Mutating an antibody Fv against a Sphingomonas McjB-domain protein

The target was the microcin J25-processing protein McjB C-terminal domain-containing protein from Sphingomonas.

Target sequence: MSPKTAPRLEDFALFAEACAALTLASLAVRFWPFRWIVASTRIGAGRQTALDPAPIALAVRRASRRLPWRIVCFQEGLATHWMLRGRGGAAQLHYGVRSDADRLSAHVWVSLWGQPVIGEEQADPHRCVATFPTPPLDA

Starting Fv sequence: VH: QVQLVQSGAEVKKPGASVKVSCKASGYDFTSFLMHWVRQAPGQGLEWMGYIYPLLGYTKYNEKFKGKATMTSDTSASTAYMELSSLRSDDTAVYYCARTVIYEDALDYWGQGTTVTVSS VL: DIVMTQSPSTLSASVGDRVTITCKASQSVFNALAWYQQKPGKAPKLLISDATSLESGVPSRFSGSGSGTEFTLTISSLQPDDFATYFCQQEAGDPLTFGQGTKLEIK

A model of the two together, with the target as the first chain:
Amino acid sequence: MSPKTAPRLEDFALFAEACAALTLASLAVRFWPFRWIVASTRIGAGRQTALDPAPIALAVRRASRRLPWRIVCFQEGLATHWMLRGRGGAAQLHYGVRSDADRLSAHVWVSLWGQPVIGEEQADPHRCVATFPTPPLDA
Amino acid sequence: QVQLVQSGAEVKKPGASVKVSCKASGYDFTSFLMHWVRQAPGQGLEWMGYIYPLLGYTKYNEKFKGKATMTSDTSASTAYMELSSLRSDDTAVYYCARTVIYEDALDYWGQGTTVTVSS
Amino acid sequence: DIVMTQSPSTLSASVGDRVTITCKASQSVFNALAWYQQKPGKAPKLLISDATSLESGVPSRFSGSGSGTEFTLTISSLQPDDFATYFCQQEAGDPLTFGQGTKLEIK
């Protein structure tokens, strides 16, 4: 009997983790003071020097499409950021704004060691106004 | 042994509605997403959306919101797609196709249902 | 929407030839790309998922490569049964989008 296409265990695990992270991010965006969200961006030691962020970003995108409530770039960015941080990645979450016909719009994207991870495709028209965690003090 | 069997071809006039069915067998119907994809004559493939039968949750391509309505009947292992206010440019073959909830590759497809809209 | 652009649109080749079809995405789709084969009057058939993973029952002459924005489908030794139209599909963005297709014609 030919085996059917079997789901990869690693892909399922990442999907489940992404669902949990997006749920927590959605709750955080709704109920946390912003300072708690900022503090959460510092979780993890950030000592890992080799980490492939692509499977994590893909898992977050897939979970975003499956969860039954509205998920926007902030929750995707925060969830991705947390998942990278939990693995020791020194990820950064970027918040940007742009002026669009008398309206400000906002976008969130994530990088790891200066490399784009998720959300970068819409970052270009936005002026980055904050990065989390905040860079160390300039000595 | 996974099989998706779709309802037969339909000929409709502009302004009518059509409901295409896709009966699944050989797997747990509620554990997989059911996608709908259309192909106009001589054209490529266009993703319309999916339904997750376990929850009744639907996700539509924005292009087809208001045109397509996706439903399912878990007791019959059948997914449905209704097209409303048909126009001649809705003439196409409509496919159902499934995937696991945590992937997006469409591993099994129905045979297609031709919907022809002509005045 | 992520635009998927295939090249060439039509390809003529002989049995035994090595054939390469290219798919370019308008933004990174990571490795989230599938390839489908469609014969006239039939539903598409999944050949490759995750850019490189060959589906069960697909001949080993088919292979996929690439990541990010550029992907290729290769048929190492073309067979008569490979006459078809080939589509790529990205799995990273919303909505899911397909390339416009490449029609492979046997000379």

All structures and binding outcomes here were computed by a model, and none was measured experimentally.

The first mutant, L:A32Y in CDR-L1, was a far poorer predicted binder than the start, which remained the working design. (H: and L: mark the binder's heavy and light chains, unprefixed residues are the target's, and each chain is numbered sequentially.) L:Ala32 had rested against Leu58, whereas with tyrosine the complex could not be modelled reliably. The rigid ring may have been too bulky to fit beside that helix.

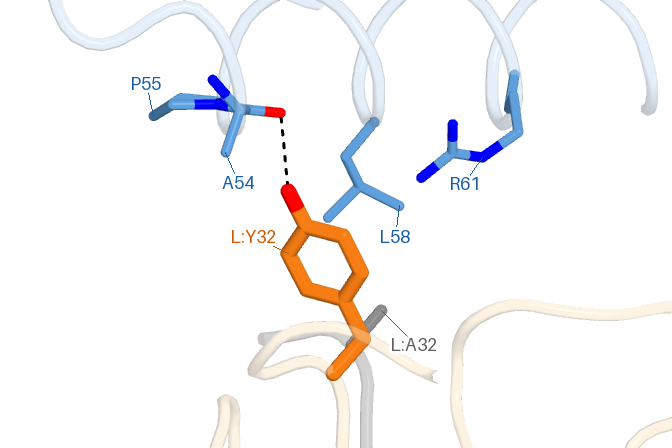
L:A32Y near Leu58 and Arg61, with the old side chain gray, the new one orange and target residues blue. Each close-up shows one of several predicted models, with close polar atoms joined by dashes; the description keeps to bonds found in a majority of the models.

With H:T99D in CDR-H3, predicted affinity fell sharply. The threonine had only grazed Arg66, and the aspartate mutant had no dependable binding pose. An acid near an arginine looks attractive, but this one may have disturbed the base of the loop.

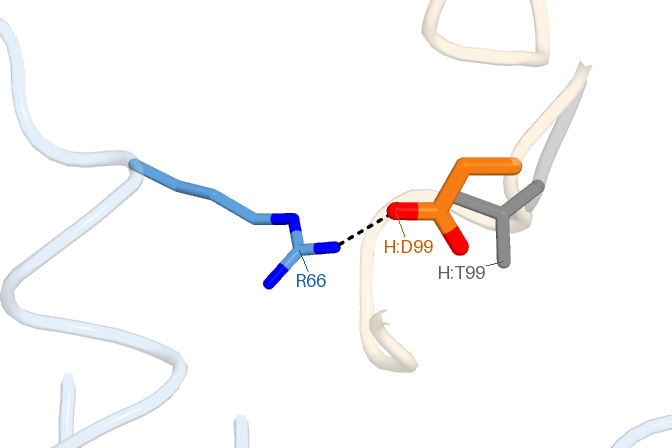
H:T99D beside target Arg66.

H:I101P, also in CDR-H3, left predicted binding about level and was not kept. Proline preserved the backbone hydrogen bond to Arg66 but gave up isoleucine's packing against Phe15 and Arg66. New contacts elsewhere, including H:Tyr50 and H:Asp104 against Arg65, may have compensated.

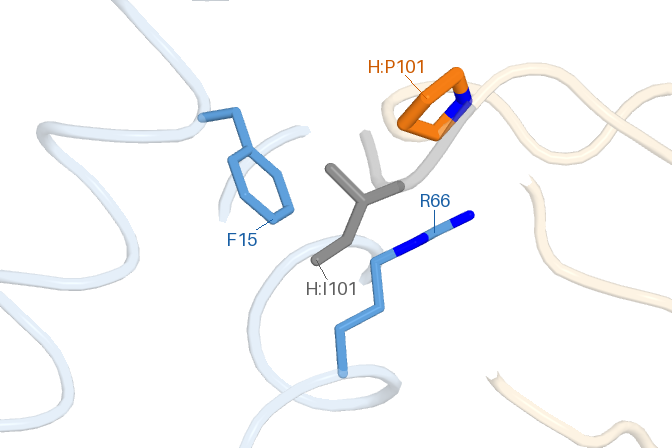
H:I101P with target Phe15 and Arg66.

The CDR-H1 mutation H:L33I made little difference by the score, so leucine stayed. Both isomers lay against Arg66, suggesting that either hydrophobic shape could cover the arginine's aliphatic stem.

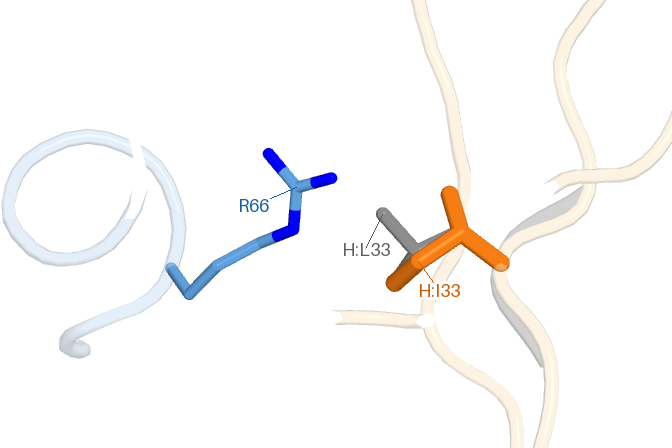
H:L33I next to target Arg66.

L:D50T in CDR-L2 was expected to bind about as well as the working design and was set aside. The aspartate had formed a salt bridge with Arg62 while sitting near the like charge of Asp11. Threonine made no consistent contact, so losing an attraction and a repulsion together may have evened out.

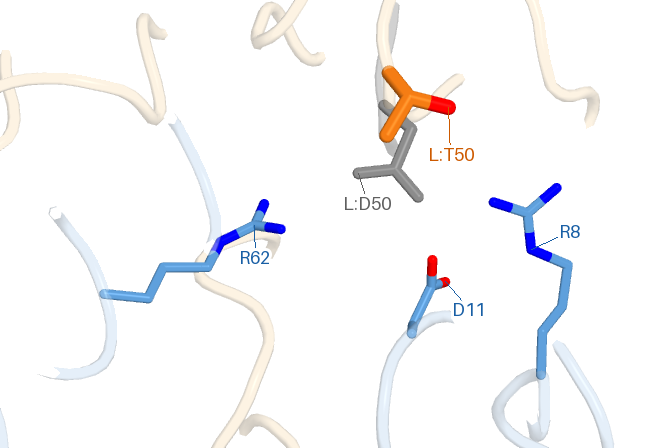
L:D50T among target Arg8, Asp11 and Arg62.

L:F30Y in CDR-L1 was predicted to boost binding and entered the working design. Tyrosine retained phenylalanine's contacts with Ala54, Ala57 and Leu58 and added a hydrogen bond to the Val117 backbone. Gaining a polar contact without sacrificing the ring's packing probably helped. Elsewhere, H:Tyr57 settled against Arg66 and H:Val100 against Pro7.

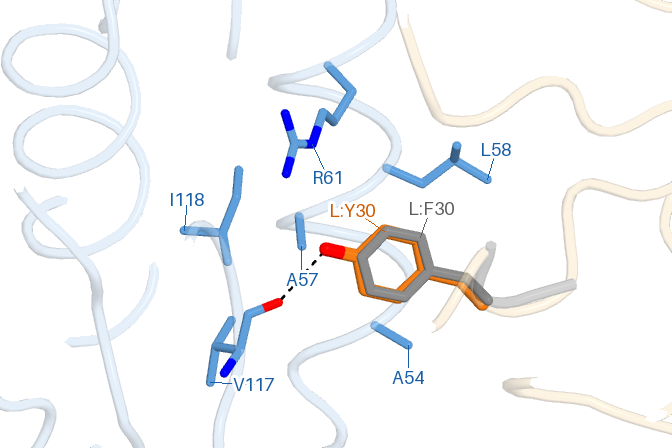
L:F30Y with target Ala54, Ala57, Leu58 and Val117.

Predicted affinity hardly moved with H:Y102W in CDR-H3, and tyrosine was retained. Both rings nestled against Pro7, Asp11, Phe12 and Phe15. This largely hydrophobic patch accepted the bigger indole but offered it no new partner.

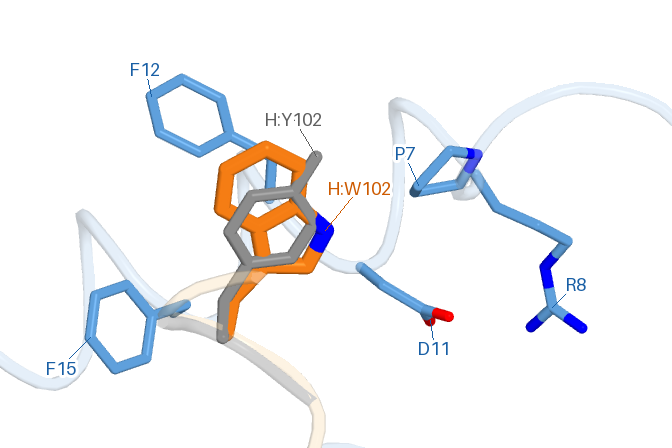
H:Y102W against target Pro7, Asp11, Phe12 and Phe15.

L:S56D in CDR-L2 was neither superior nor inferior by the score and went no further. Serine had brushed Lys4 and aspartate brushed Thr5, while H:Val100 lost its contact with Pro7. At this edge of the interface, the added charge found no salt bridge.

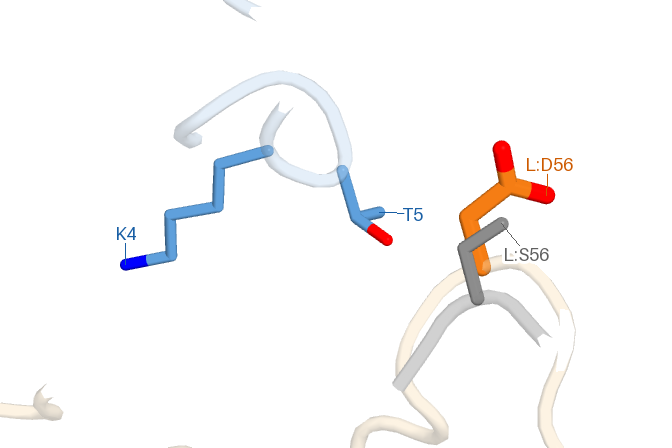
L:S56D near target Lys4 and Thr5.

The CDR-H3 mutant H:D104A was a comparable predicted binder and did not replace the working design. Aspartate had made salt bridges with Arg62, Arg65 and Arg66, whereas alanine only skimmed Arg62 and Arg66. Neighbours may have made up the loss, since L:Glu91 gained a salt bridge with Arg65 and H:Leu33 packed against Arg66.

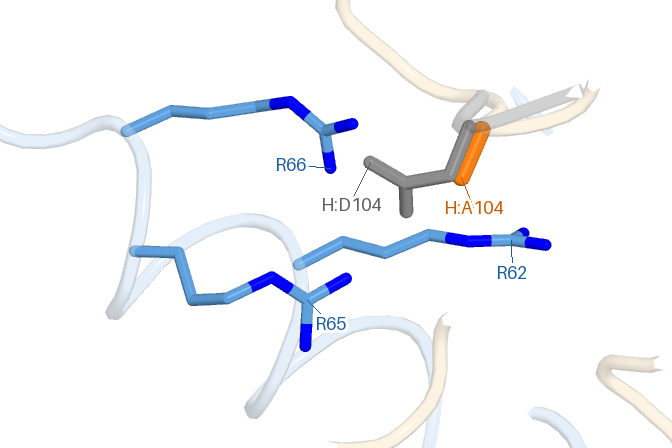
H:D104A facing target Arg62, Arg65 and Arg66.

At the same position, H:D104K was predicted to diminish binding greatly and was discarded. With lysine in place of the salt-bridging aspartate, no convincing complex emerged. Because alanine had been tolerated, the likely problem was forcing a long, positive side chain into a cluster of arginines.

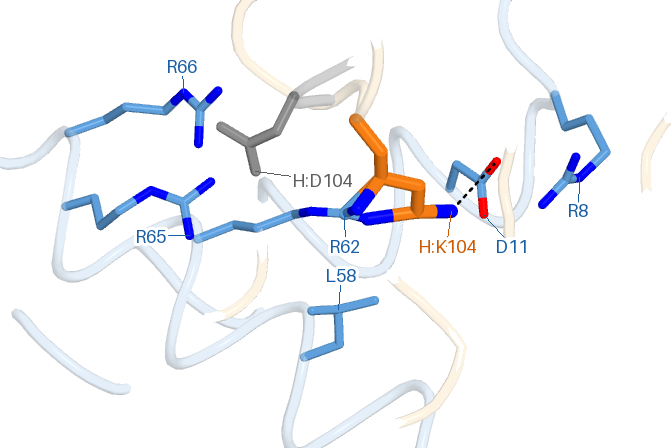
H:D104K with target Asp11, Arg62, Arg65 and Arg66.

L:N31G in CDR-L1 had no clear effect on predicted affinity and was not adopted. Asparagine's faint contact with Leu58 disappeared, as did the hydrogen bond from L:Ser53 to Arg8. Neither seemed to contribute much.

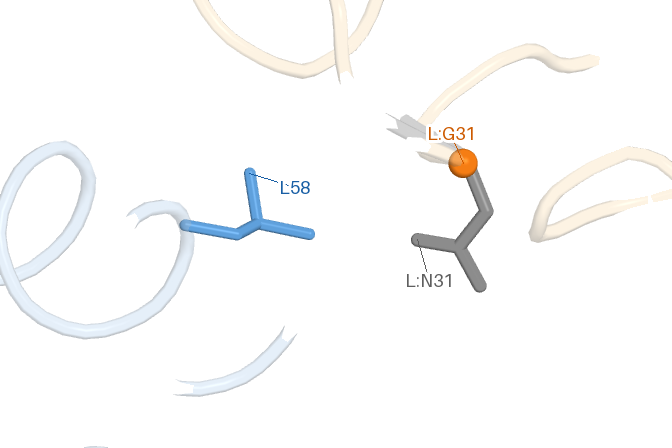
L:N31G beside target Leu58.

For L:Q27L, in the same loop, expected binding held steady, and glutamine remained. Both side chains leaned on Glu121, suggesting that this contact did not depend on glutamine's polar amide.

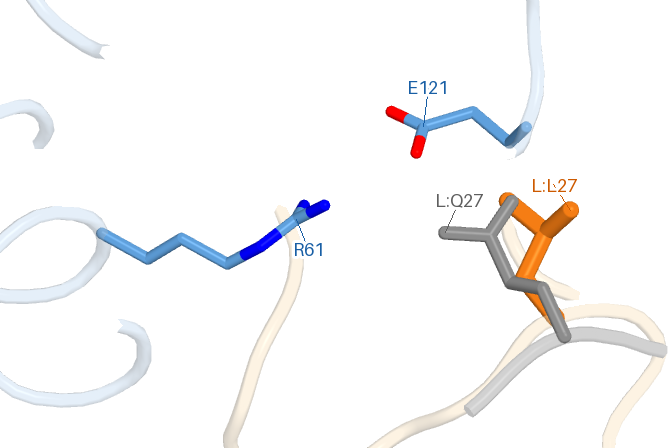
L:Q27L near target Arg61 and Glu121.

L:E91G in CDR-L3 was superior by the score and joined L:F30Y in the working design. Glycine gave up glutamate's salt bridge with Arg62 but kept the backbone hydrogen bond to Arg65. H:Asp104 now packed against Arg62, while H:Tyr57 lost its contact with Arg66 and its hydrogen bond to the Leu67 backbone. These contacts did not readily explain the gain, though removing the glutamate may have eased crowding among the acids around Arg62.

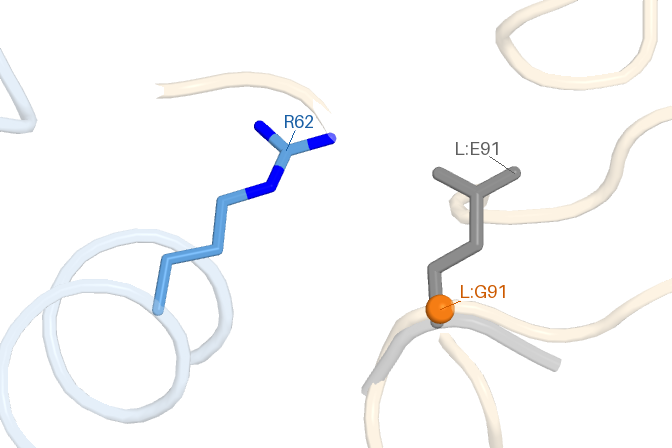
L:E91G beside target Arg62.

H:Y57F in CDR-H2 roughly matched the working design in predicted binding and was left out. Either ring lay against Pro68. With the hydrogen bond to Leu67 already gone, the hydroxyl apparently had little to do.

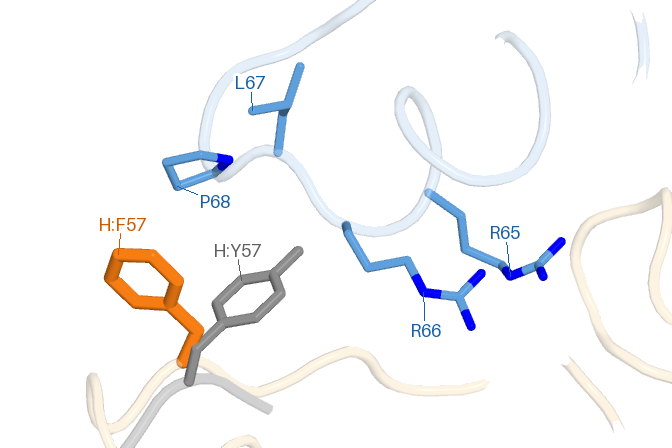
H:Y57F with target Arg65, Arg66, Leu67 and Pro68.

The CDR-L1 mutant L:A32E was expected to be a stronger binder and became the working design. Glutamate kept alanine's contact with Leu58 and added salt bridges with Arg61 and Arg62. Unlike tyrosine, it offered a flexible chain ending in a complementary charge, which probably suited this helix. The pose also shifted: H:Tyr27 met Thr5, H:Ser31 met Pro7, and the backbones of H:Asp28 and Thr5 formed a hydrogen bond. H:Tyr50 lost its hydrogen bond to the Arg65 backbone, and H:Glu103 left both a salt bridge with Lys4 and the like charge of Asp11. The gain may therefore have reflected the whole rearrangement.

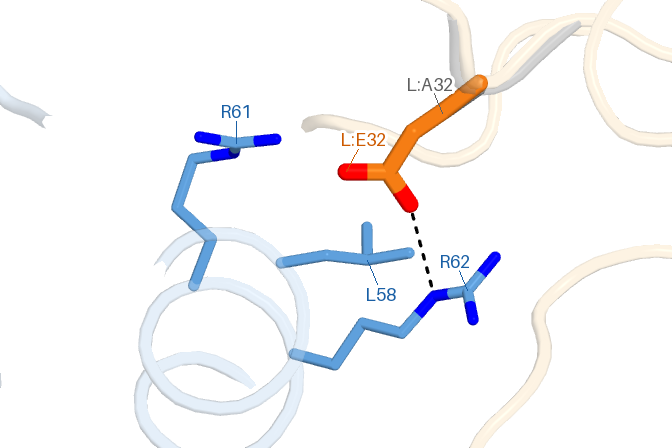
L:A32E with target Leu58, Arg61 and Arg62, the previous binder superimposed on the new pose.

The best design overall carried L:F30Y, L:E91G and L:A32E. It was a far better predicted binder than the start, and its interface was modelled with confidence.

Final Fv sequence: VH: QVQLVQSGAEVKKPGASVKVSCKASGYDFTSFLMHWVRQAPGQGLEWMGYIYPLLGYTKYNEKFKGKATMTSDTSASTAYMELSSLRSDDTAVYYCARTVIYEDALDYWGQGTTVTVSS VL: DIVMTQSPSTLSASVGDRVTITCKASQSVYNELAWYQQKPGKAPKLLISDATSLESGVPSRFSGSGSGTEFTLTISSLQPDDFATYFCQQGAGDPLTFGQGTKLEIK

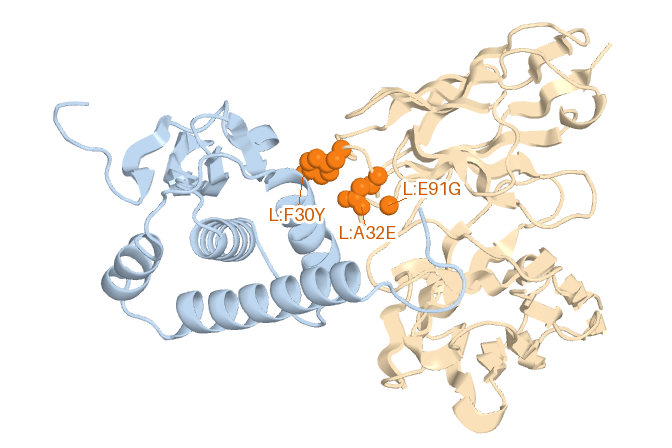
The whole final complex, with the target pale blue, the binder pale orange and side chains that differ from the start as orange spheres.

The predictions favored a binder that met the target's helical Arg61, Arg62, Arg65 and Arg66 with well-placed acids, namely L:Glu32, L:Asp50, L:Asp94 and H:Asp104, supported by backbone hydrogen bonds from CDR-H3 and L:Gly91. Placement seemed to matter more than total charge: position L:91 fared better as glycine, and the acids at L:50 and H:104 were individually dispensable when tested.

The favored design also covered the Pro7, Phe12 and Phe15 patch with hydrophobic H:Ile101 and an aromatic ring at H:102, held the target's N-terminal loop with CDR-H1 and CDR-H3, and set a ring at H:57 against Pro68. Tyrosine was preferred to phenylalanine at L:30, where in the final pose it packed against Arg61 and Glu121 and hydrogen-bonded to the latter. The substitutions tried at L:27, L:31, L:56 and H:33 mattered little. The predictions argued strongly against a bulky ring at L:32, aspartate at H:99 and a positive charge facing the arginines from H:104.